# Side-chain swaps in a minibinder for a C-type lectin domain

The target is a C-type lectin domain-containing protein from Neognathae.

Target sequence: LINSSLFDKTCYFFSSTTKPWLGAKEFCANFNSHLAIVNTEQENKFLANHIMDNRVFWLGLTDMHTEGNWQWVDGSILSLAFWNSGEPNNVGHEGEDCATIYSSGRWNDATCSNAETWVCERSC

Starting binder sequence: RRVEALSEVQNSGDPDLIIDALEALVEEYRESDDSEMRSLVFQVEFMVGEFAEDIEGNEEILEERRRFAREAQARLDELLAQ

In silico complex, binder last:
């Protein structure tokens, strides 16, 4: 995981352990960073290329404030998306859903209380 | 050299010494003008924070710390050779 994680003057941290989405968000905040926000296809590919196994990583994207309305942690509205086929789905009760990214570059929604690895980003 | 000291600590297997050496790397290079060095420092800082609460004696986590330390040393050596 000590590959260059610099893309367009942004540094990324890919965790080795797992946390619920809110725990991951707080971890990033403790280091003056935030969960990764994907602004471009090139950024999405960069993140995906750093995932070398079958683990999924939390992105800074959730619909917990208003179900069905996905919002990045900086408050911006989701426009560019890379959802896996059939995602996001709302197969359970209304609840907190958060986005994960796979090594394929595709995204899934998952219950925010699940423990997953995560990506922090910060200008560096 | 400080680089040699980090390498020697990595091989000790003592998790506290490994963490101390990684923290020293962060402090020494935090304000580097080289963006790739800042990226390494970023990675090291977060990994140290991630493992700060890990349970002592967990062999899988200890091996991950050792692997991380070896990779950080290798990247540091590469950057300093530029």
């Amino acid at each position: 995981l000590i590959n260059s994680s610099l893309f367009d003057k942004t540094c990324y941290f890919f965790s080795s352990t797992t946390k619920p989405w809110l725990g991951a968000k707080e971890f990033c905040a403790n280091f003056n960073s935030h969960l990764a926000i994907v602004n471009t296809e090139q950024e999405n590919k960069f993140l995906a290329n750093h995932i070398m196994d079958n683990r999924v990583f939390w992105l800074g994207l959730t619909d917990m404030h208003t179900e069905g309305n996905w919002q990045w942690v900086d408050g911006s509205i989701l426009s560019l998306a890379f959802w896996n086929s059939g995602e996001p789905n709302n197969v359970g009760h209304e609840g907190e859903d958060c986005a994960t990214i796979y090594s394929s570059g595709r995204w899934n929604d998952a219950t925010c209380s699940n423990a997953e690895t995560w990506v922090c980003e910060r200008s560096c | 050299r400080r680089v040699e000291a980090l390498s020697e600590v990595q091989n000790s297997g003592d998790p506290d010494l490994i963490i101390d050496a990684l923290e020293a790397l962060v402090e020494e290079y935090r304000e580097s003008d080289d963006s790739e060095m800042r990226s390494l420092v970023f990675q090291v800082e977060f990994m140290v924070g991630e493992f700060a609460e890990d349970i002592e004696g967990n062999e899988e986590i200890l091996e991950e710390r050792r692997r991380f330390a070896r990779e950080a040393q290798a990247r540091l050596d590469e950057l300093l050779a530029q």

All structures and binding outcomes here are computed predictions, not measurements.

## Mutant 1

What do F42L, M47F, F68Y and A72K do to the starting binder?

Result: Predicted binding is weaker, so the starting design stays. There, binder F42 lies against target C11, Y12, F13 and R122, M47 meets target F13, and F68 rests on target I2, which A72 grazes. The mutant cannot be placed reliably, and no single swap can be blamed.

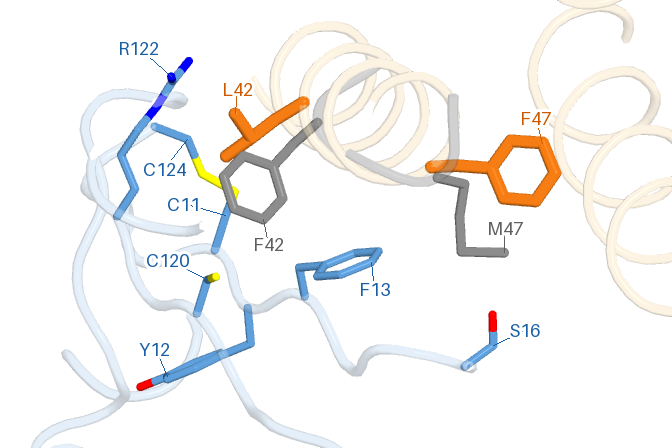
F42L and M47F near target C11, Y12, F13 and R122, with old side chains gray, new ones orange and target residues blue. Each close-up shows one of several predicted models, with close polar atoms joined by dashes; the text counts only contacts that most of the models share.

## Mutant 2

How does the binder fare with R38Y, F46Y, E50K and A72V?

Result: The predicted effect is negative, and the swaps are dropped. Originally, binder R38 hydrogen-bonds to the backbone of target C124, F46 covers target F13, F27 and F31, and E50 hydrogen-bonds to target S16 and T17. Lost hydrogen bonds are a plausible cause, though the mutant's position is uncertain.

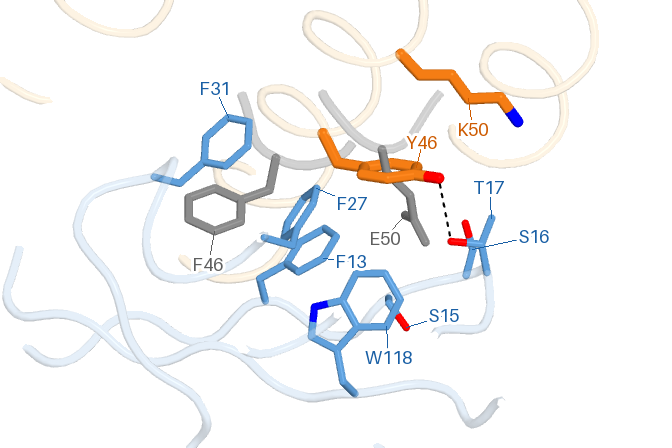
F46Y and E50K near target F13, S16, T17, F27 and F31.

## Mutant 3

What happens with S35P alone, in binder helix 3?

Result: The swap is predicted to be neutral and is not kept. Serine and proline both just brush target L6.

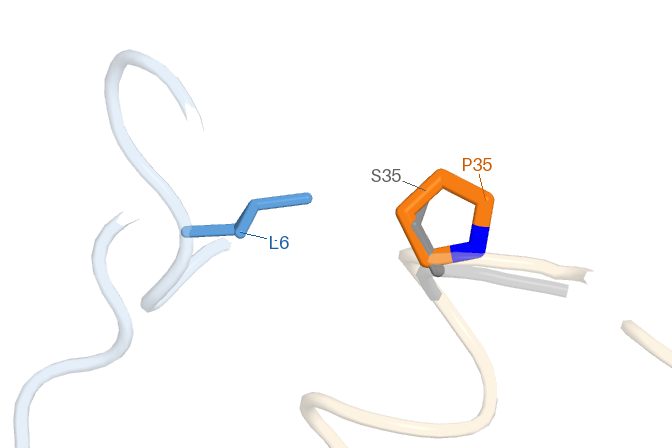
S35P beside target L6.

## Mutant 4

What follows from F51A, also in helix 3?

Result: Predicted binding is weaker, so F51 stays. It has no stable contact with the target, and the mutant has no dependable placement, so contacts do not explain the loss. The ring may support the binder's own fold.

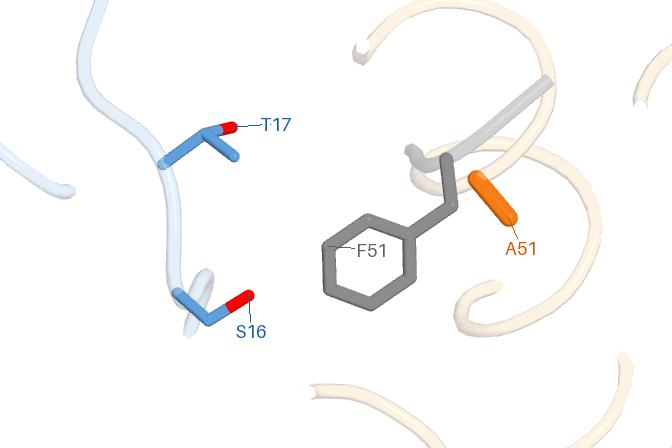
F51A with target S16 and T17.

## Mutant 5

How does A52R, which adds a positive charge to helix 3, affect binding?

Result: The swap is predicted to be beneficial, making this the best design so far. Neither alanine nor arginine consistently touches the target, which leaves the gain unexplained.

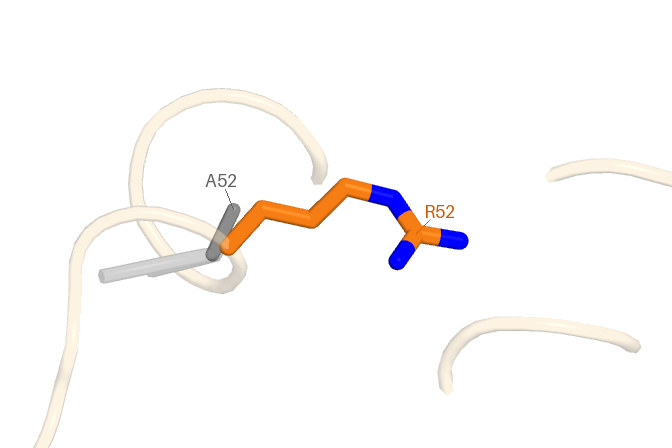
A52R, with no target residue close enough to draw.

## Mutant 6

What comes of pairing D54L, in a binder loop, with E64R, in helix 4?

Result: The pair is predicted to be deleterious and is discarded. Binder L54 gains a contact with target T17, while position 64 loses its light touch on target S16. Elsewhere, binder M47 no longer sits against target F13, a hydrophobic loss that may outweigh the new contact.

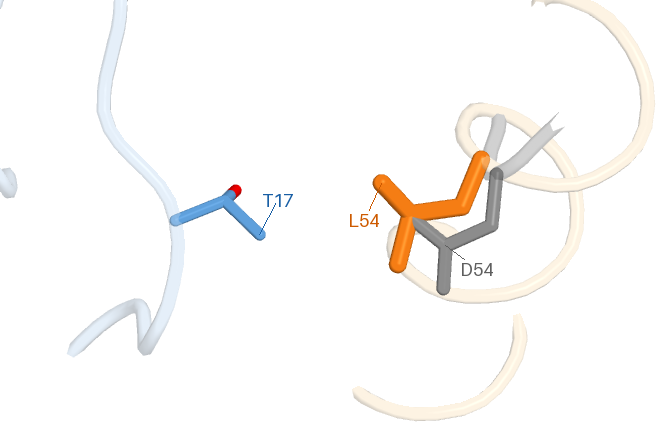
D54L beside target T17.

## Mutant 7

What is the effect of L40K, E64L, A72G and R75K together?

Result: Predicted binding is much weaker, and none is kept. Beforehand, binder L40 and A72 skim target I2, and R75 lies along target I2 and N3. The mutant's position is unresolved. A charge at 40 may suit the nonpolar I2 poorly, and glycine may loosen helix 4, but neither idea is tested alone.

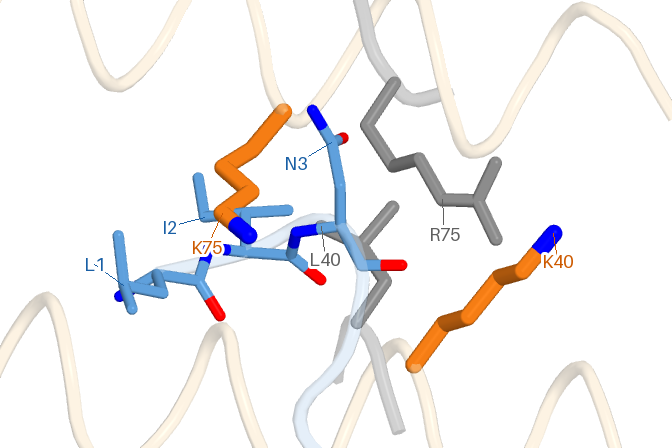
R75K and L40K near target L1, I2 and N3, with the mutant laid onto the earlier design's pose.

## Mutant 8

How does the binder respond to Q43E and A72S?

Result: The predicted effect is strongly negative, so both are dropped. Binder Q43, in helix 3, hydrogen-bonds to target S5 and the backbone of target Y12, whereas A72 only grazes target I2. Glutamate adds a charge and lacks the amide's hydrogen-bond donor. That could explain the loss, but the mutant has no reliable placement and A72S may contribute.

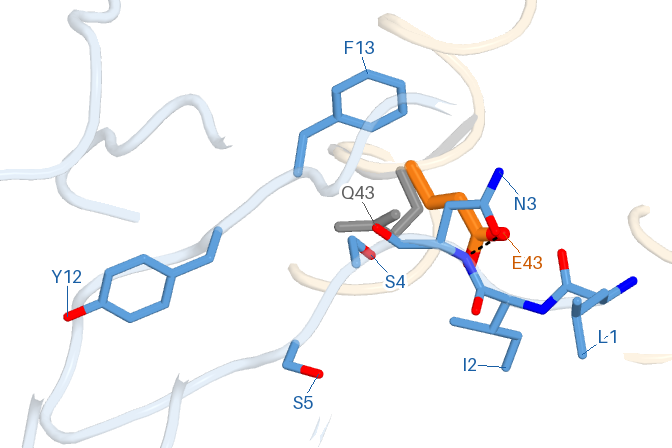
Q43E near target I2, S5 and Y12.

## Mutant 9

What does D54L do by itself?

Result: Predicted binding is weaker, and D54 stays. The leucine only brushes target T17, and binder M47 again loses its contact with target F13. This swap is therefore enough to cause a setback like that of mutant 6, perhaps by shifting how helix 3 sits.

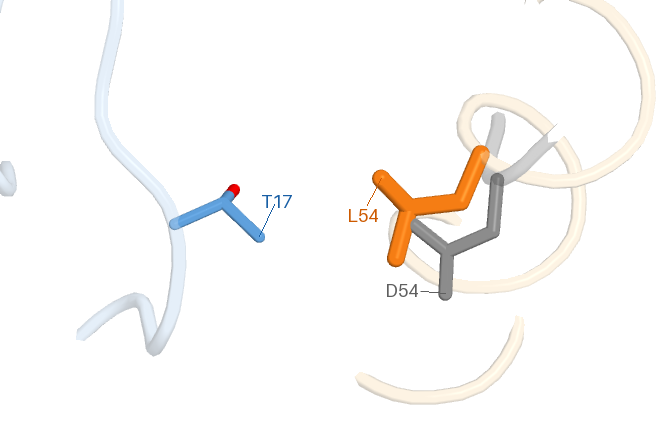
D54L with target T17.

## Mutant 10

What happens when helix 3 takes S35Y, F42Y, Q43V and E45Q?

Result: The set is predicted to be strongly deleterious and is rejected. No trustworthy complex emerges, but chemistry suggests several causes. Valine cannot make the side-chain hydrogen bonds of binder Q43, glutamine cannot keep the salt bridge from binder E45 to target R122, and tyrosine adds a hydroxyl to the closely surrounded ring at 42.

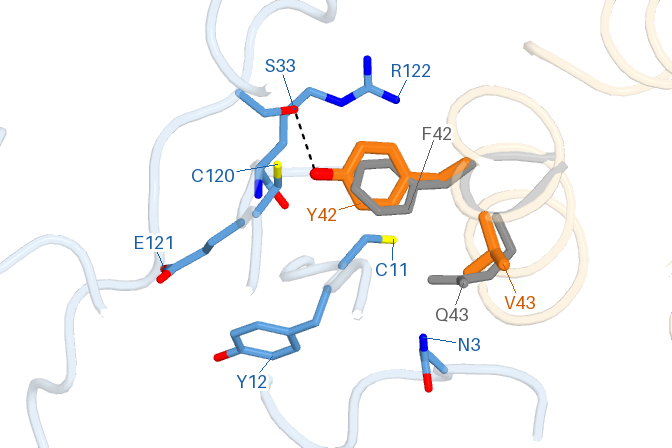
F42Y and Q43V near target N3, C11, Y12, C120 and R122.

## Mutant 11

Does removing a charge from helix 4 with E71Q matter?

Result: Predicted binding is about the same, and the swap is not adopted. Either side chain makes only glancing contact with target I2.

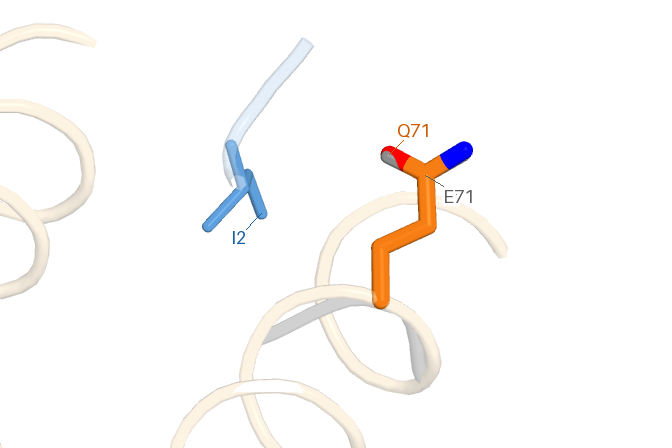
E71Q beside target I2.

## Mutant 12

What do E4L, S35P, F46G and E71Q do in combination?

Result: The predicted effect is positive, and all four enter the best design so far. Glycine gives up the broad contact of binder F46 with target F13, F27, F31, S33 and C120, but binder F42 now reaches S33 and C120. Binder P35 settles against target L6, Q71 against target I2, and E36 gains a hydrogen bond to target S4. Binder L4 makes no lasting contact.

Since S35P and E71Q were each neutral alone, removing the bulky ring may let the helix reseat. However, F46G is not isolated from the other swaps.

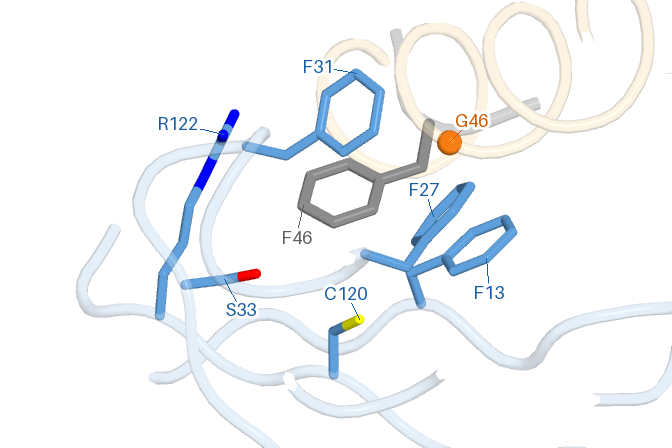
F46G near target F13, F27, F31, S33 and C120.

## Mutant 13

What if Q71N shortens the amide side chain in helix 4?

Result: The swap is predicted to be neutral, so Q71 stays. Binder N71 touches target L1 as well as I2, and binder L40 also meets I2, yet these added contacts bring no clear benefit.

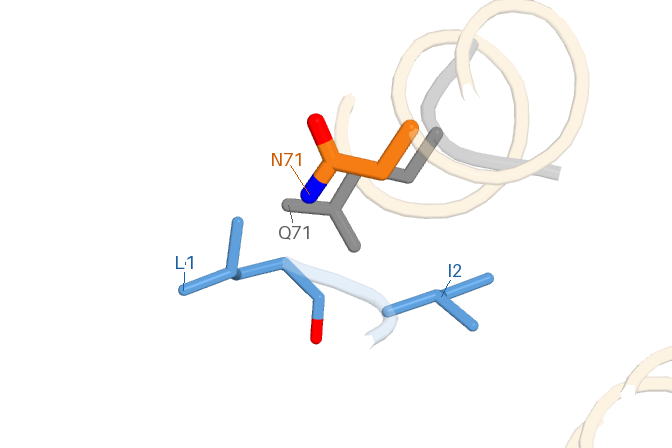
Q71N beside target L1 and I2.

## Mutant 14

How does G46V, which returns a side chain to this helix 3 position, fare?

Result: Predicted binding is essentially unchanged, and G46 remains. Valine nestles against target F13, F27 and F31, and binder Q43 gains a hydrogen bond to the backbone of target I2. Meanwhile binder E36 loses its bond to target S4, and F42 its contact with target E121. The gains and losses may cancel.

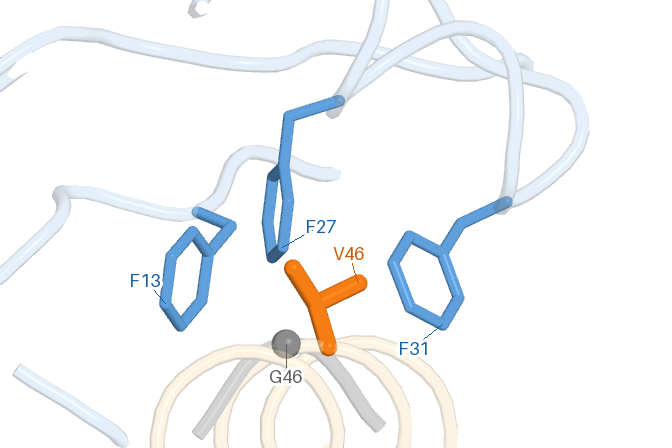
G46V with target F13, F27 and F31.

## Mutant 15

What does M47I, an exchange of hydrophobic residues in helix 3, do?

Result: The predicted effect is negative, so M47 is retained. Methionine rests on target F13, which isoleucine scarcely reaches, and binder F68 loses its contact with target I2. A long, flexible side chain seems to fit here better than a shorter, branched one.

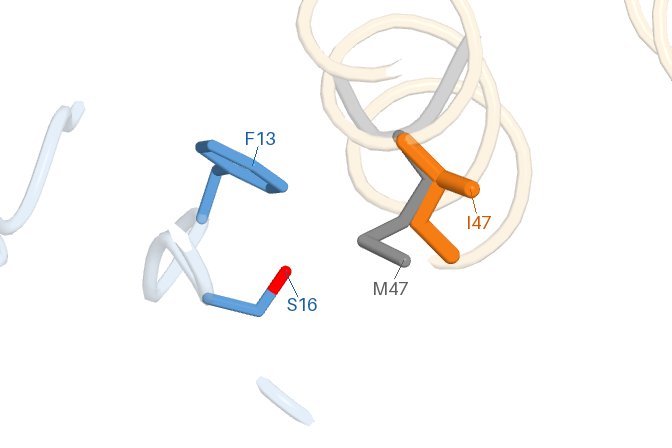
M47I near target F13 and S16.

## Mutant 16

What is the effect of reversing a helix 3 charge with E50K alone?

Result: Predicted binding is far weaker, and E50 stays. The glutamate hydrogen-bonds to both backbone and side chains of target S16 and T17, while lying against target F13, S15, F27 and W118. Lysine cannot accept hydrogen bonds as a carboxylate does, which probably explains why the mutant finds no well-defined position.

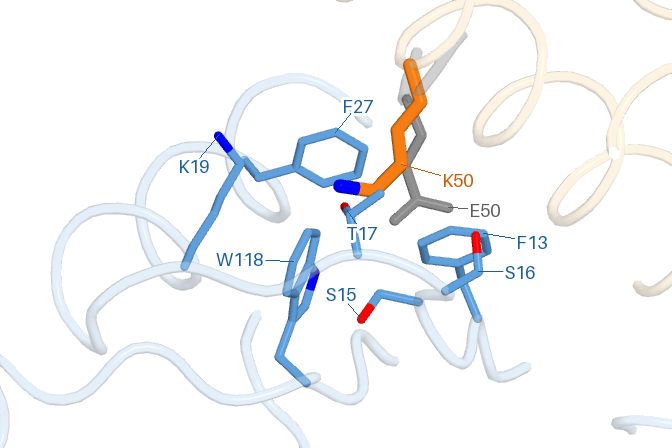
E50K near target F13, S16, T17 and F27, with the mutant laid onto the earlier design's pose.

## Mutant 17

What happens when V9A trims a side chain in binder helix 1?

Result: Predicted binding is stronger, and the swap is carried forward. Neither residue engages the target, so any benefit is presumably indirect.

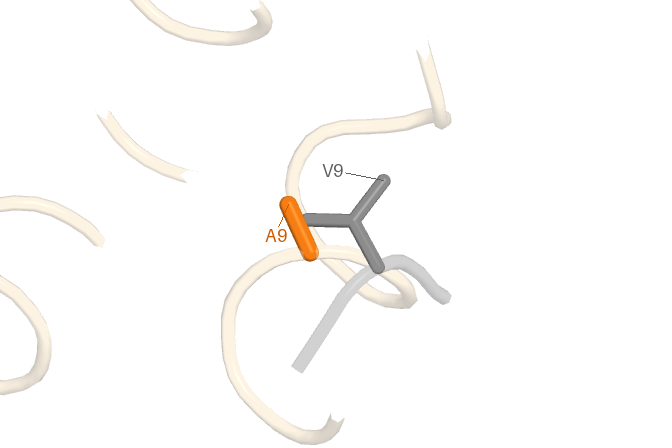
V9A, with no target residue near enough to show.

## Mutant 18

How do I55P, in a binder loop, and E64R, in helix 4, perform together?

Result: The pair is predicted to be beneficial and joins the best design so far. Binder R64 now lightly touches target S16 and T17, and E50 gains a hydrogen bond to S16. Binder M47 and E53 lose contacts with target S16 and F27, respectively. P55 has no persistent target contact but may stiffen its loop. E64R also appeared in mutant 6, and neither swap can take sole credit.

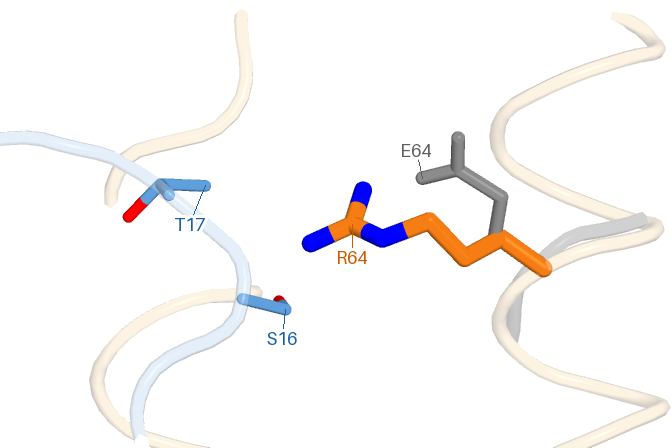
E64R near target S16 and T17.

## Mutant 19

What follows from P35S, G46I, G49P and Q71E?

Result: The predicted effect is strongly negative, and the set is discarded. Binder I46 contacts target F13, F27 and F31, and P49 meets F31, but positions 35 and 71 loosen their hold on target L6 and I2, respectively. Binder E36 and S39 lose hydrogen bonds to target S4 and S5, and F42 loses target C120, although Q43 gains a bond to the backbone of target Y12. Proline this far into helix 3 may distort it, but is not tested alone.

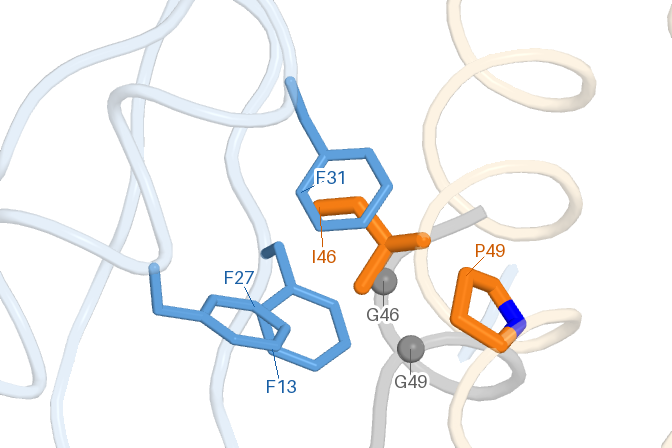
G46I and G49P near target F13, F27 and F31.

## The final design

The best design overall is mutant 18, with predicted binding much stronger than at the start and a confidently modelled interface. It carries E4L, V9A, S35P, F46G, A52R, I55P, E64R and E71Q.

Final binder sequence: RRVLALSEAQNSGDPDLIIDALEALVEEYRESDDPEMRSLVFQVEGMVGEFREDPEGNEEILERRRRFARQAQARLDELLAQ

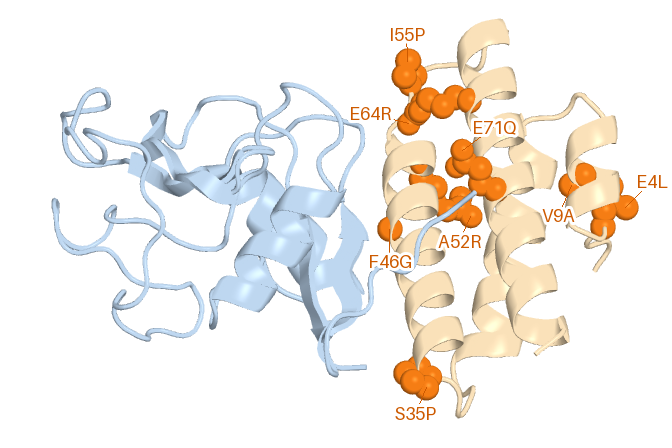
The final complex, with the target pale blue, the binder pale orange and side chains that differ from the start as orange spheres.

## What this target wants from a binder

The predictions favor an interface carried by binder helix 3. The clearest preferences are a carboxylate at 50, hydrogen-bonding to target S16 and T17, and a flexible methionine at 47 against target F13. They also favor keeping the aromatic F42 against target C11, Y12 and F13, the amide of Q43, and the acidic E45 opposite target R122, though this evidence comes from combined swaps.

Around that core, the modelled binder sets P35 against target L6 and uses polar E36, R38 and S39 for hydrogen bonds. In helix 4, F68, Q71 and R75 cover target I2, with either amide accepted at 71. Position 46 needs no large ring, as glycine and valine fare alike.

The predictions disfavor lysine at 50, isoleucine at 47, alanine at 51 and leucine at 54. Less certainly, they argue against a charge at 40 or 43 and proline at 49. Added hydrophobic contact does not reliably strengthen predicted binding, while swaps without direct contact, such as V9A and A52R, can.